The target is the response regulator Rcp1 from Chloroflexota.

Target sequence: MVTGKWRILVVEDDSDGQEVMATLLGHLNIATDIASDASEAEQFLSQSGDAYSAAIIDLALPDKDGWQVLAGILANPQTASLPCIAVTAFHTSKLREDAILAGFKAYFPKPIDGTRFLRELESIL

Starting binder sequence: SLKRRIRYLTLMLLFLAVIRPIVSRHYRASGNKDKKARAILRRIKRMMEELFKELMEAKAELAAEEAANQ

Here is the predicted structure of the unmutated complex.
Amino acid sequence: MVTGKWRILVVEDDSDGQEVMATLLGHLNIATDIASDASEAEQFLSQSGDAYSAAIIDLALPDKDGWQVLAGILANPQTASLPCIAVTAFHTSKLREDAILAGFKAYFPKPIDGTRFLRELESIL
Amino acid sequence: SLKRRIRYLTLMLLFLAVIRPIVSRHYRASGNKDKKARAILRRIKRMMEELFKELMEAKAELAAEEAANQ
């Protein structure tokens, strides 16, 4: 096995999203911690924050928890360089701009209309 | 239901599209030498192709079902 055991932190409160992510990462043999809110995410980060290769954070969490997690990661020197990727069901161009300005490295809207998503996927398959 | 299956397949494809660049960045950082990351990238590609086909079939089936109900 090559070097670079790595782990992904997932912050997602939707049970379907948690199940899908756990299934995909498990199938890919990628280590994963799944947090349902900012408190759980912060607990994972305090225990093993330097073990993560990336964080995938849903911005549609209650009480702006996704933004809170990002701010905590960036404020802690041990995790400040962790790449954070935003996902959201409530996409606007303003939200994408705000996410990138806040420090997310990438931003992915959850598709409302599968037809548009399919057209986008064709360009990368 | 067929609509729920379509939602599930769409979500799977979205999350693979999120995971893929994460693994790709890790692979490139290794100088393209991390065999585990390369294997994961090949599996993601295969999974996305299979799920895309399933999604297209499910959407076609839904369209046919809705047309039959008119």

All structures and binding effects described here are computed rather than measured.

## Variant 1: Pro21Asp and Glu49Tyr

The Pro21Asp and Glu49Tyr variant shows better predicted binding and becomes the running best. In the binder's first helix, Asp21 rests against the target's Phe108, which proline only grazed, and nearby Arg25 gains a hydrogen bond to the backbone of target Lys105. In the second helix, Tyr49 just brushes target Leu125, where glutamate had no lasting contact. Removing a proline may steady the first helix, though neither replacement is tested alone.

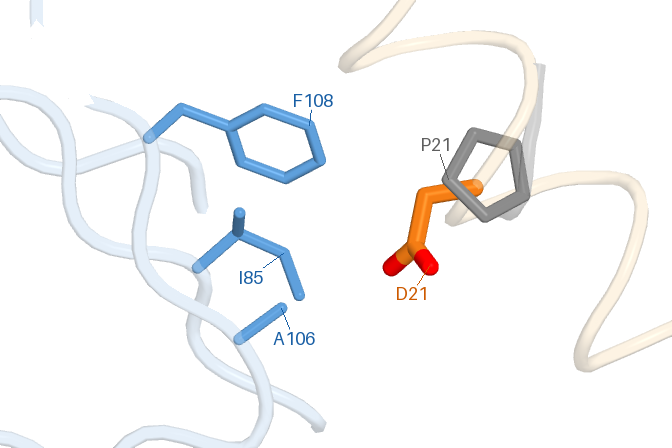
Pro21Asp beside target Ile85, Ala106 and Phe108, with the old side chain gray, the new one orange and target residues blue. Each close-up shows one of several predicted models, with close polar atoms joined by dashes; the text counts only contacts that most of the models share.

## Variant 2: Val18Leu and Lys59Arg

Think of Val18Leu with Lys59Arg as a predicted downgrade to binding. Leu18 meets the same target strand residues as valine: Ile56, Ile85 and Phe108. Arg59 keeps target Leu118 and adds a hydrogen bond to Thr115, while binder Arg25 loses its packing against Lys105. These contacts do not clearly explain the decline.

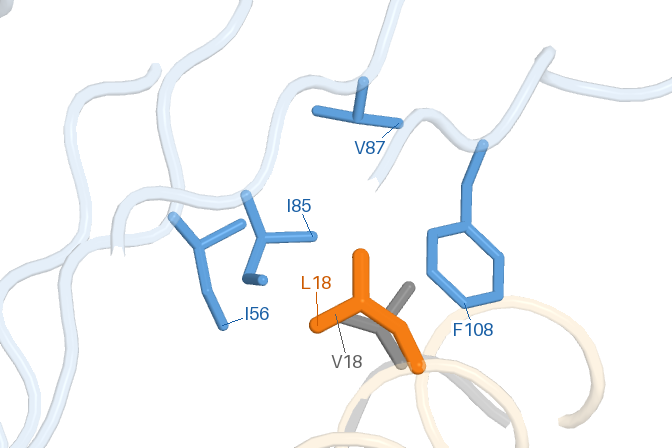
Val18Leu among target Ile56, Ile85, Val87 and Phe108.

## Variant 3: His26Tyr and Phe52Leu

The predicted effect of His26Tyr with Phe52Leu on binding is about neutral, so neither is kept. Tyr26 retains target Trp6, reaches Met1 and Thr3, and hydrogen-bonds to the Met1 backbone. The smaller Leu52 holds target Leu118 and Glu122 but gives up Leu121 and Leu125. Gain and loss may cancel.

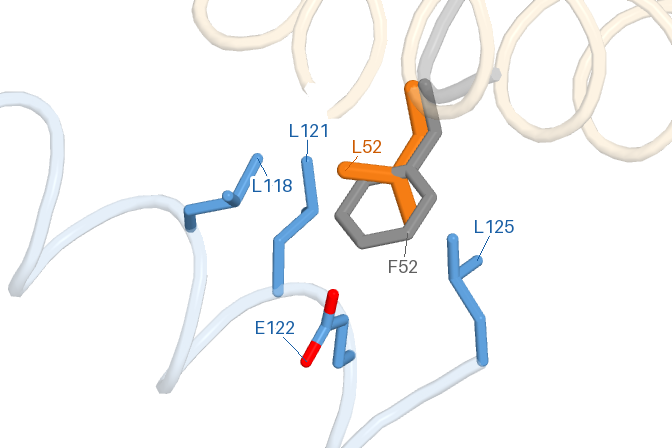
Phe52Leu beside target Leu118, Leu121, Glu122 and Leu125.

## Variant 4: Leu13Glu and Arg25Glu

Once Leu13Glu and Arg25Glu are in the sequence, predicted affinity is lower. Leu13 lay against the target's Phe117 and Leu121, and Arg25 against its Lys105; neither glutamate makes a stable contact. Binder Phe52 also lets go of target Leu121, Glu122 and Leu125. A charge at position 13 probably suits this hydrophobic helix face poorly.

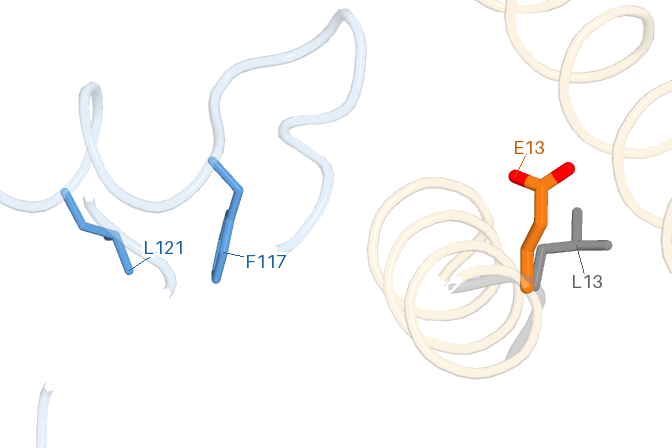
Leu13Glu near target Phe117 and Leu121.

## Variant 5: Ile22Phe and Arg43Ser

Given Ile22Phe and Arg43Ser, the variant is expected to fall short of the running best in binding the target. Ile22 nestles among the target's Trp6, Ile8, Ala54, Ile56 and Ile85. Phenylalanine trades Ile56 and Ile85 for Ser53, suggesting that the ring sits less well there. Ser43 loses arginine's hydrogen bond to the target's His27 backbone and hardly reaches Leu28.

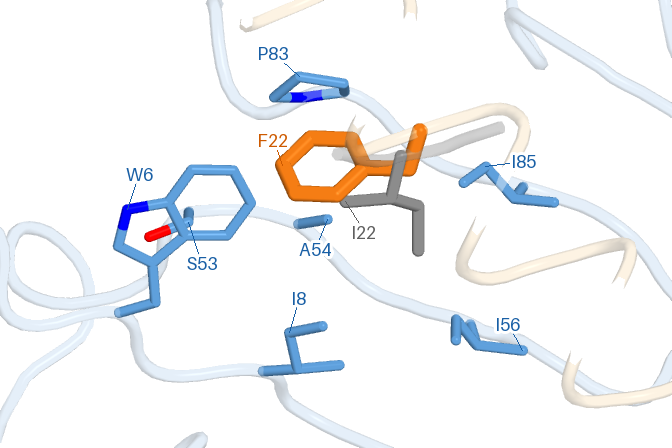
Ile22Phe among target Trp6, Ile8, Ser53, Ala54, Ile56 and Ile85.

## Variant 6: Ile19Leu and Arg43Tyr

When Ile19Leu and Arg43Tyr are introduced into the running best, modelled binding is weakened. Ile19 touches the target's Met21, Leu25 and Leu28, whereas leucine keeps only Leu25, so shape may matter as well as hydrophobicity. Tyr43 leans on target His27 and Leu28 but lacks arginine's backbone hydrogen bond.

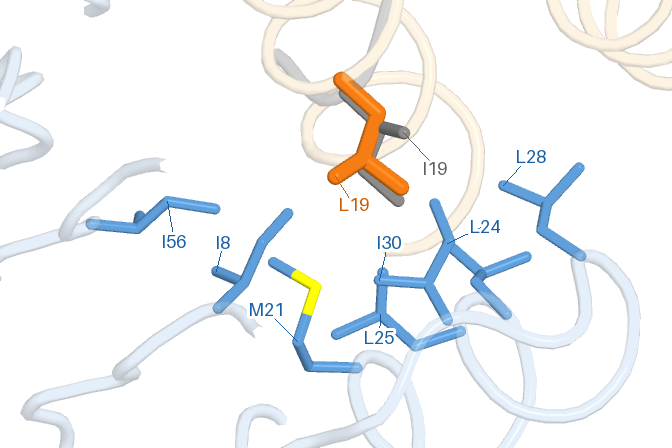
Ile19Leu near target Met21, Leu24, Leu25 and Leu28.

## Variant 7: Asp21Arg and Ile40Thr

The Asp21Arg and Ile40Thr variant shows essentially unchanged predicted binding and is not carried forward. Arg21 keeps target Phe108 and adds Ala106, while Thr40, like isoleucine, only skims target Leu28. Binder Arg25 loses Lys105, and binder Arg20 gains a hydrogen bond to the target's Ile124 backbone. Position 21 apparently accepts either charge.

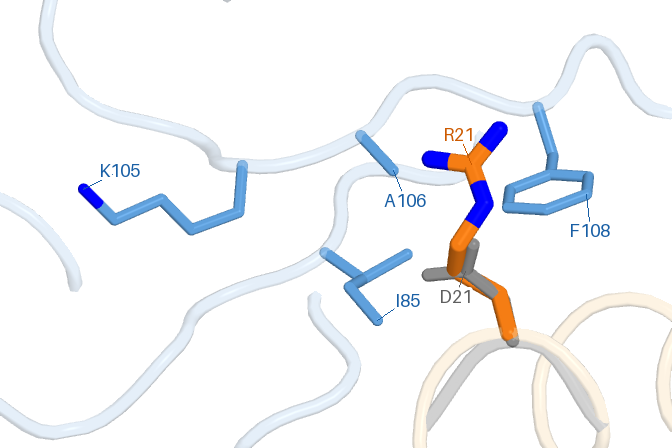
Asp21Arg beside target Lys105, Ala106 and Phe108.

## Variant 8: Leu13Phe and Leu16Lys

Think of Leu13Phe with Leu16Lys as a large predicted downgrade to binding. Leu13 covered the target's Phe117 and Leu121, and Leu16 its Leu24. The variant cannot be placed reliably on the target, so its contacts are unknown. Extra bulk at 13 or a charge facing hydrophobic Leu24 could be responsible.

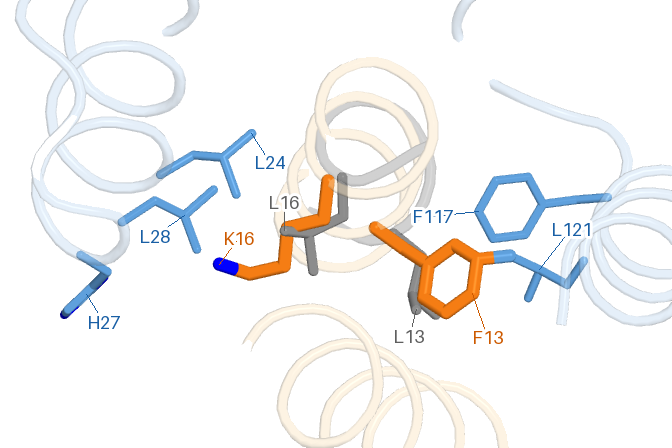
Leu13Phe and Leu16Lys with target Leu24, Phe117 and Leu121.

## Variant 9: Phe15Leu and Arg25Met

The predicted effect of Phe15Leu with Arg25Met on binding is strongly negative. Leu15 keeps the target's Val20 and Met21 but loses Gly17 and Lys110, perhaps leaving space that the ring filled. Met25 turns to target Pro83 and cannot reproduce arginine's hydrogen bond to Lys105.

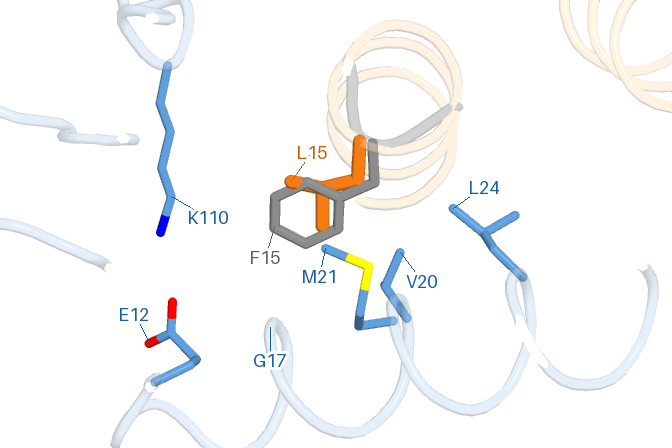
Phe15Leu near target Gly17, Val20, Met21 and Lys110.

## Variant 10: Ile22Phe and Ile44Val

Once Ile22Phe and Ile44Val are in the sequence, affinity is expected to be lower. Val44 preserves isoleucine's contact with target Leu28, but Phe22 again misses target Ile56. Binder Ile19 also loses Met21, and binder Arg25 loses Lys105, which suggests that the ring unsettles its neighbors.

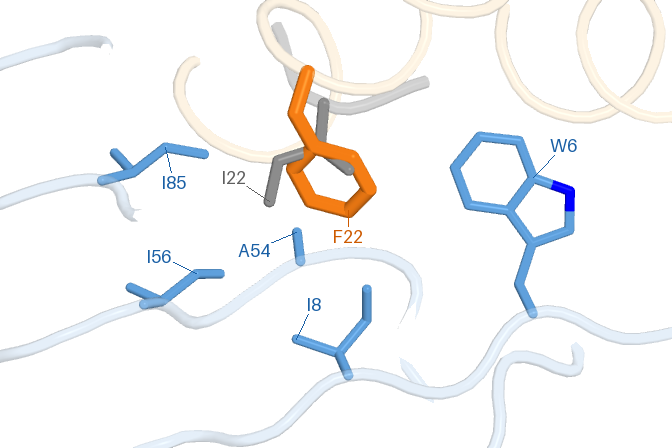
Ile22Phe among target Trp6, Ile8, Ala54, Ile56 and Ile85.

## Variant 11: Ile19Ala and Arg25Tyr

Given Ile19Ala and Arg25Tyr, the variant is predicted to bind less well than the running best. Ala19 loses the target's Met21 and scarcely reaches its Leu25 and Leu28, probably leaving a hydrophobic gap. Tyr25 lies against target Pro83 and Lys105 without arginine's hydrogen bond.

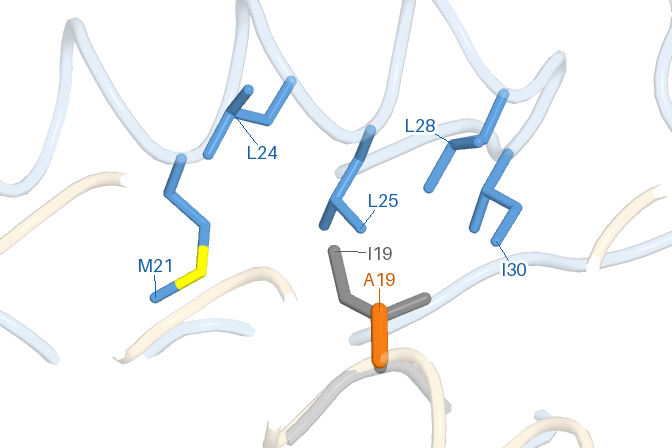
Ile19Ala near target Met21, Leu25 and Leu28.

## Variant 12: Asp21Gln and Leu55Ala

When Asp21Gln and Leu55Ala are introduced, predicted binding is left essentially unchanged, and the running best stands. Gln21 adds target Ala106 to Phe108, and Ala55 still reaches target Leu118, as leucine did. Binder Arg25 loses its hydrogen bond to Lys105, so that bond appears dispensable here.

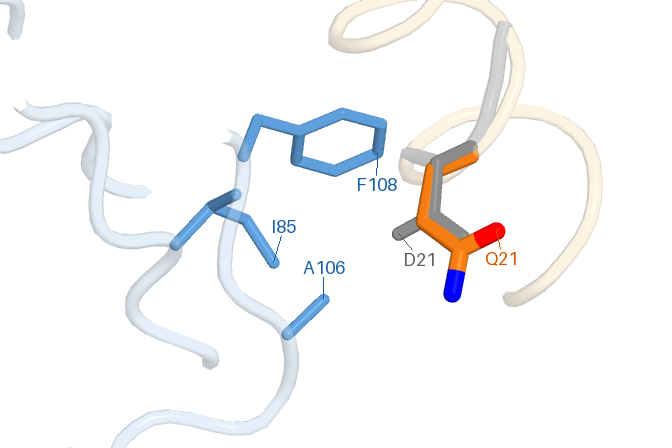
Asp21Gln beside target Ile85, Ala106 and Phe108.

## Variant 13: Leu13Asp and Phe52Gln

The Leu13Asp and Phe52Gln variant shows poorer predicted binding. The original residues together covered Phe117, Leu118, Leu121, Glu122 and Leu125 at the target's C-terminal end, and neither polar replacement keeps a lasting contact. Binder Met56 and Lys59 also come away from Leu118. This largely hydrophobic surface seems to need nonpolar partners.

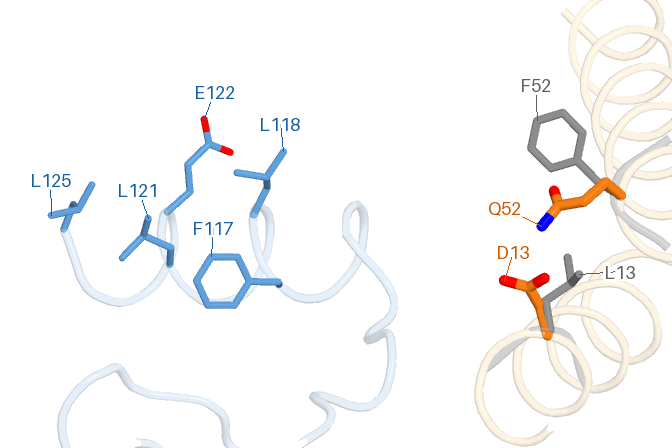
Phe52Gln and Leu13Asp with target Phe117, Leu118, Leu121, Glu122 and Leu125.

## Variant 14: Leu11Tyr and Ile19Ala

Think of Leu11Tyr with Ile19Ala as a major downgrade to predicted binding. Tyr11 keeps the target's Val20 but loses Asp16, and Ala19 again surrenders most of isoleucine's packing. The drop exceeds that of variant 11, which also carries Ala19, hinting that tyrosine fits poorly against this target helix.

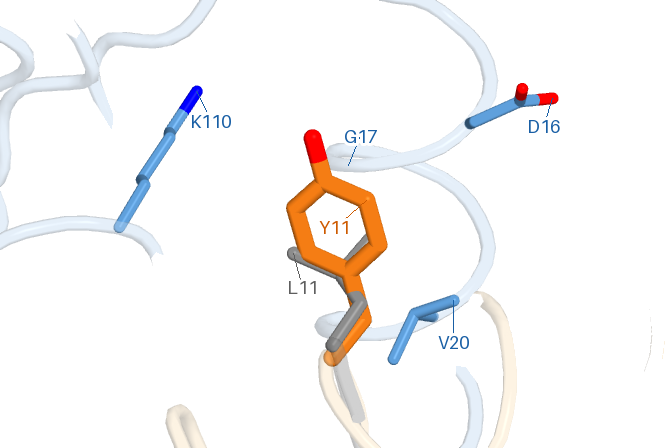
Leu11Tyr near target Asp16, Gly17, Val20 and Lys110.

## Variant 15: Leu13His and Ile22Phe

The computed effect of Leu13His with Ile22Phe on binding is strongly negative. His13 still meets the target's Phe117 and Leu121, but its polar ring may be a poor substitute for leucine. Phe22 exchanges target Ile56 and Ile85 for Ser53, and binder Phe52 and Met56 both lose Leu118.

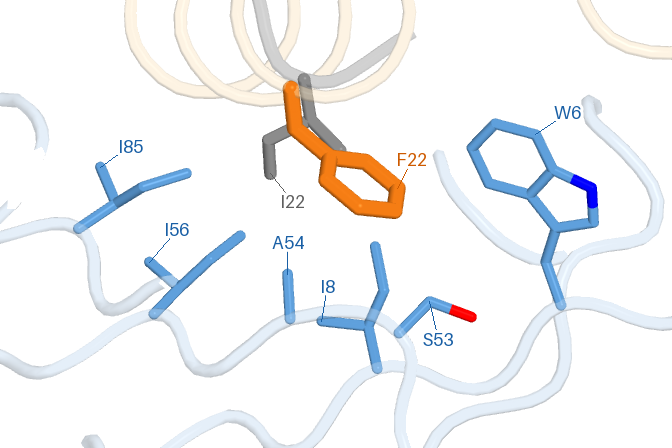
Ile22Phe among target Trp6, Ile8, Ser53, Ala54, Ile56 and Ile85.

## Variant 16: Leu14Phe and His26Phe

Once Leu14Phe and His26Phe are in the sequence, predicted affinity is higher, and this variant becomes the running best. Phe14 keeps leucine's contacts with the target's Phe108, Lys110 and Pro111 and adds Val87, Pro109 and Phe117. Phe26 extends from target Trp6 to Met1, Ser53 and Pro83. Both rings plausibly bury more nonpolar surface, though their contributions cannot be separated.

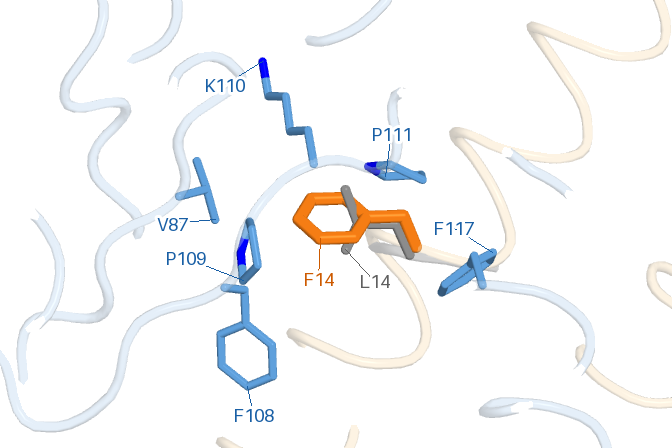
Leu14Phe among target Val87, Phe108, Pro109, Lys110, Pro111 and Phe117.

## What the predictions favor

The best design overall carries Leu14Phe, Pro21Asp, His26Phe and Glu49Tyr. It is predicted to bind far better than the starting design, with a confidently modelled interface.

Final binder sequence: SLKRRIRYLTLMLFFLAVIRDIVSRFYRASGNKDKKARAILRRIKRMMYELFKELMEAKAELAAEEAANQ

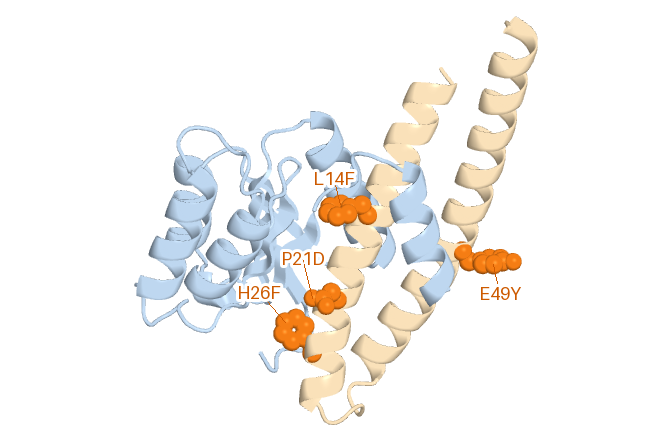
The final complex, with the target pale blue, the binder pale orange and side chains that differ from the start as orange spheres.

The predictions favor a hydrophobic first helix, although every replacement was judged as part of a pair. Phenylalanine suits binder position 14, by the target's Phe108 to Pro111, and position 26, by its Trp6. They also favor keeping binder Leu11, Phe15, Leu16 and Ile19 along the target helix bearing Val20 to Leu28, Val18 and Ile22 against its strands, and Leu13 against its Phe117 and Leu121. In the binder's second helix, they favor Arg43 at the target's His27 backbone and a hydrophobic residue at 52.

Binder position 21 appears to accept varied polar side chains, and 40 and 55 smaller ones. Arg25 seems worth keeping, although its hydrogen bond can be lost without a predicted cost. The predictions argue against polar or bulkier residues at 13, a charge at 16, a ring at 11 or 22, and smaller side chains at 15 or 19.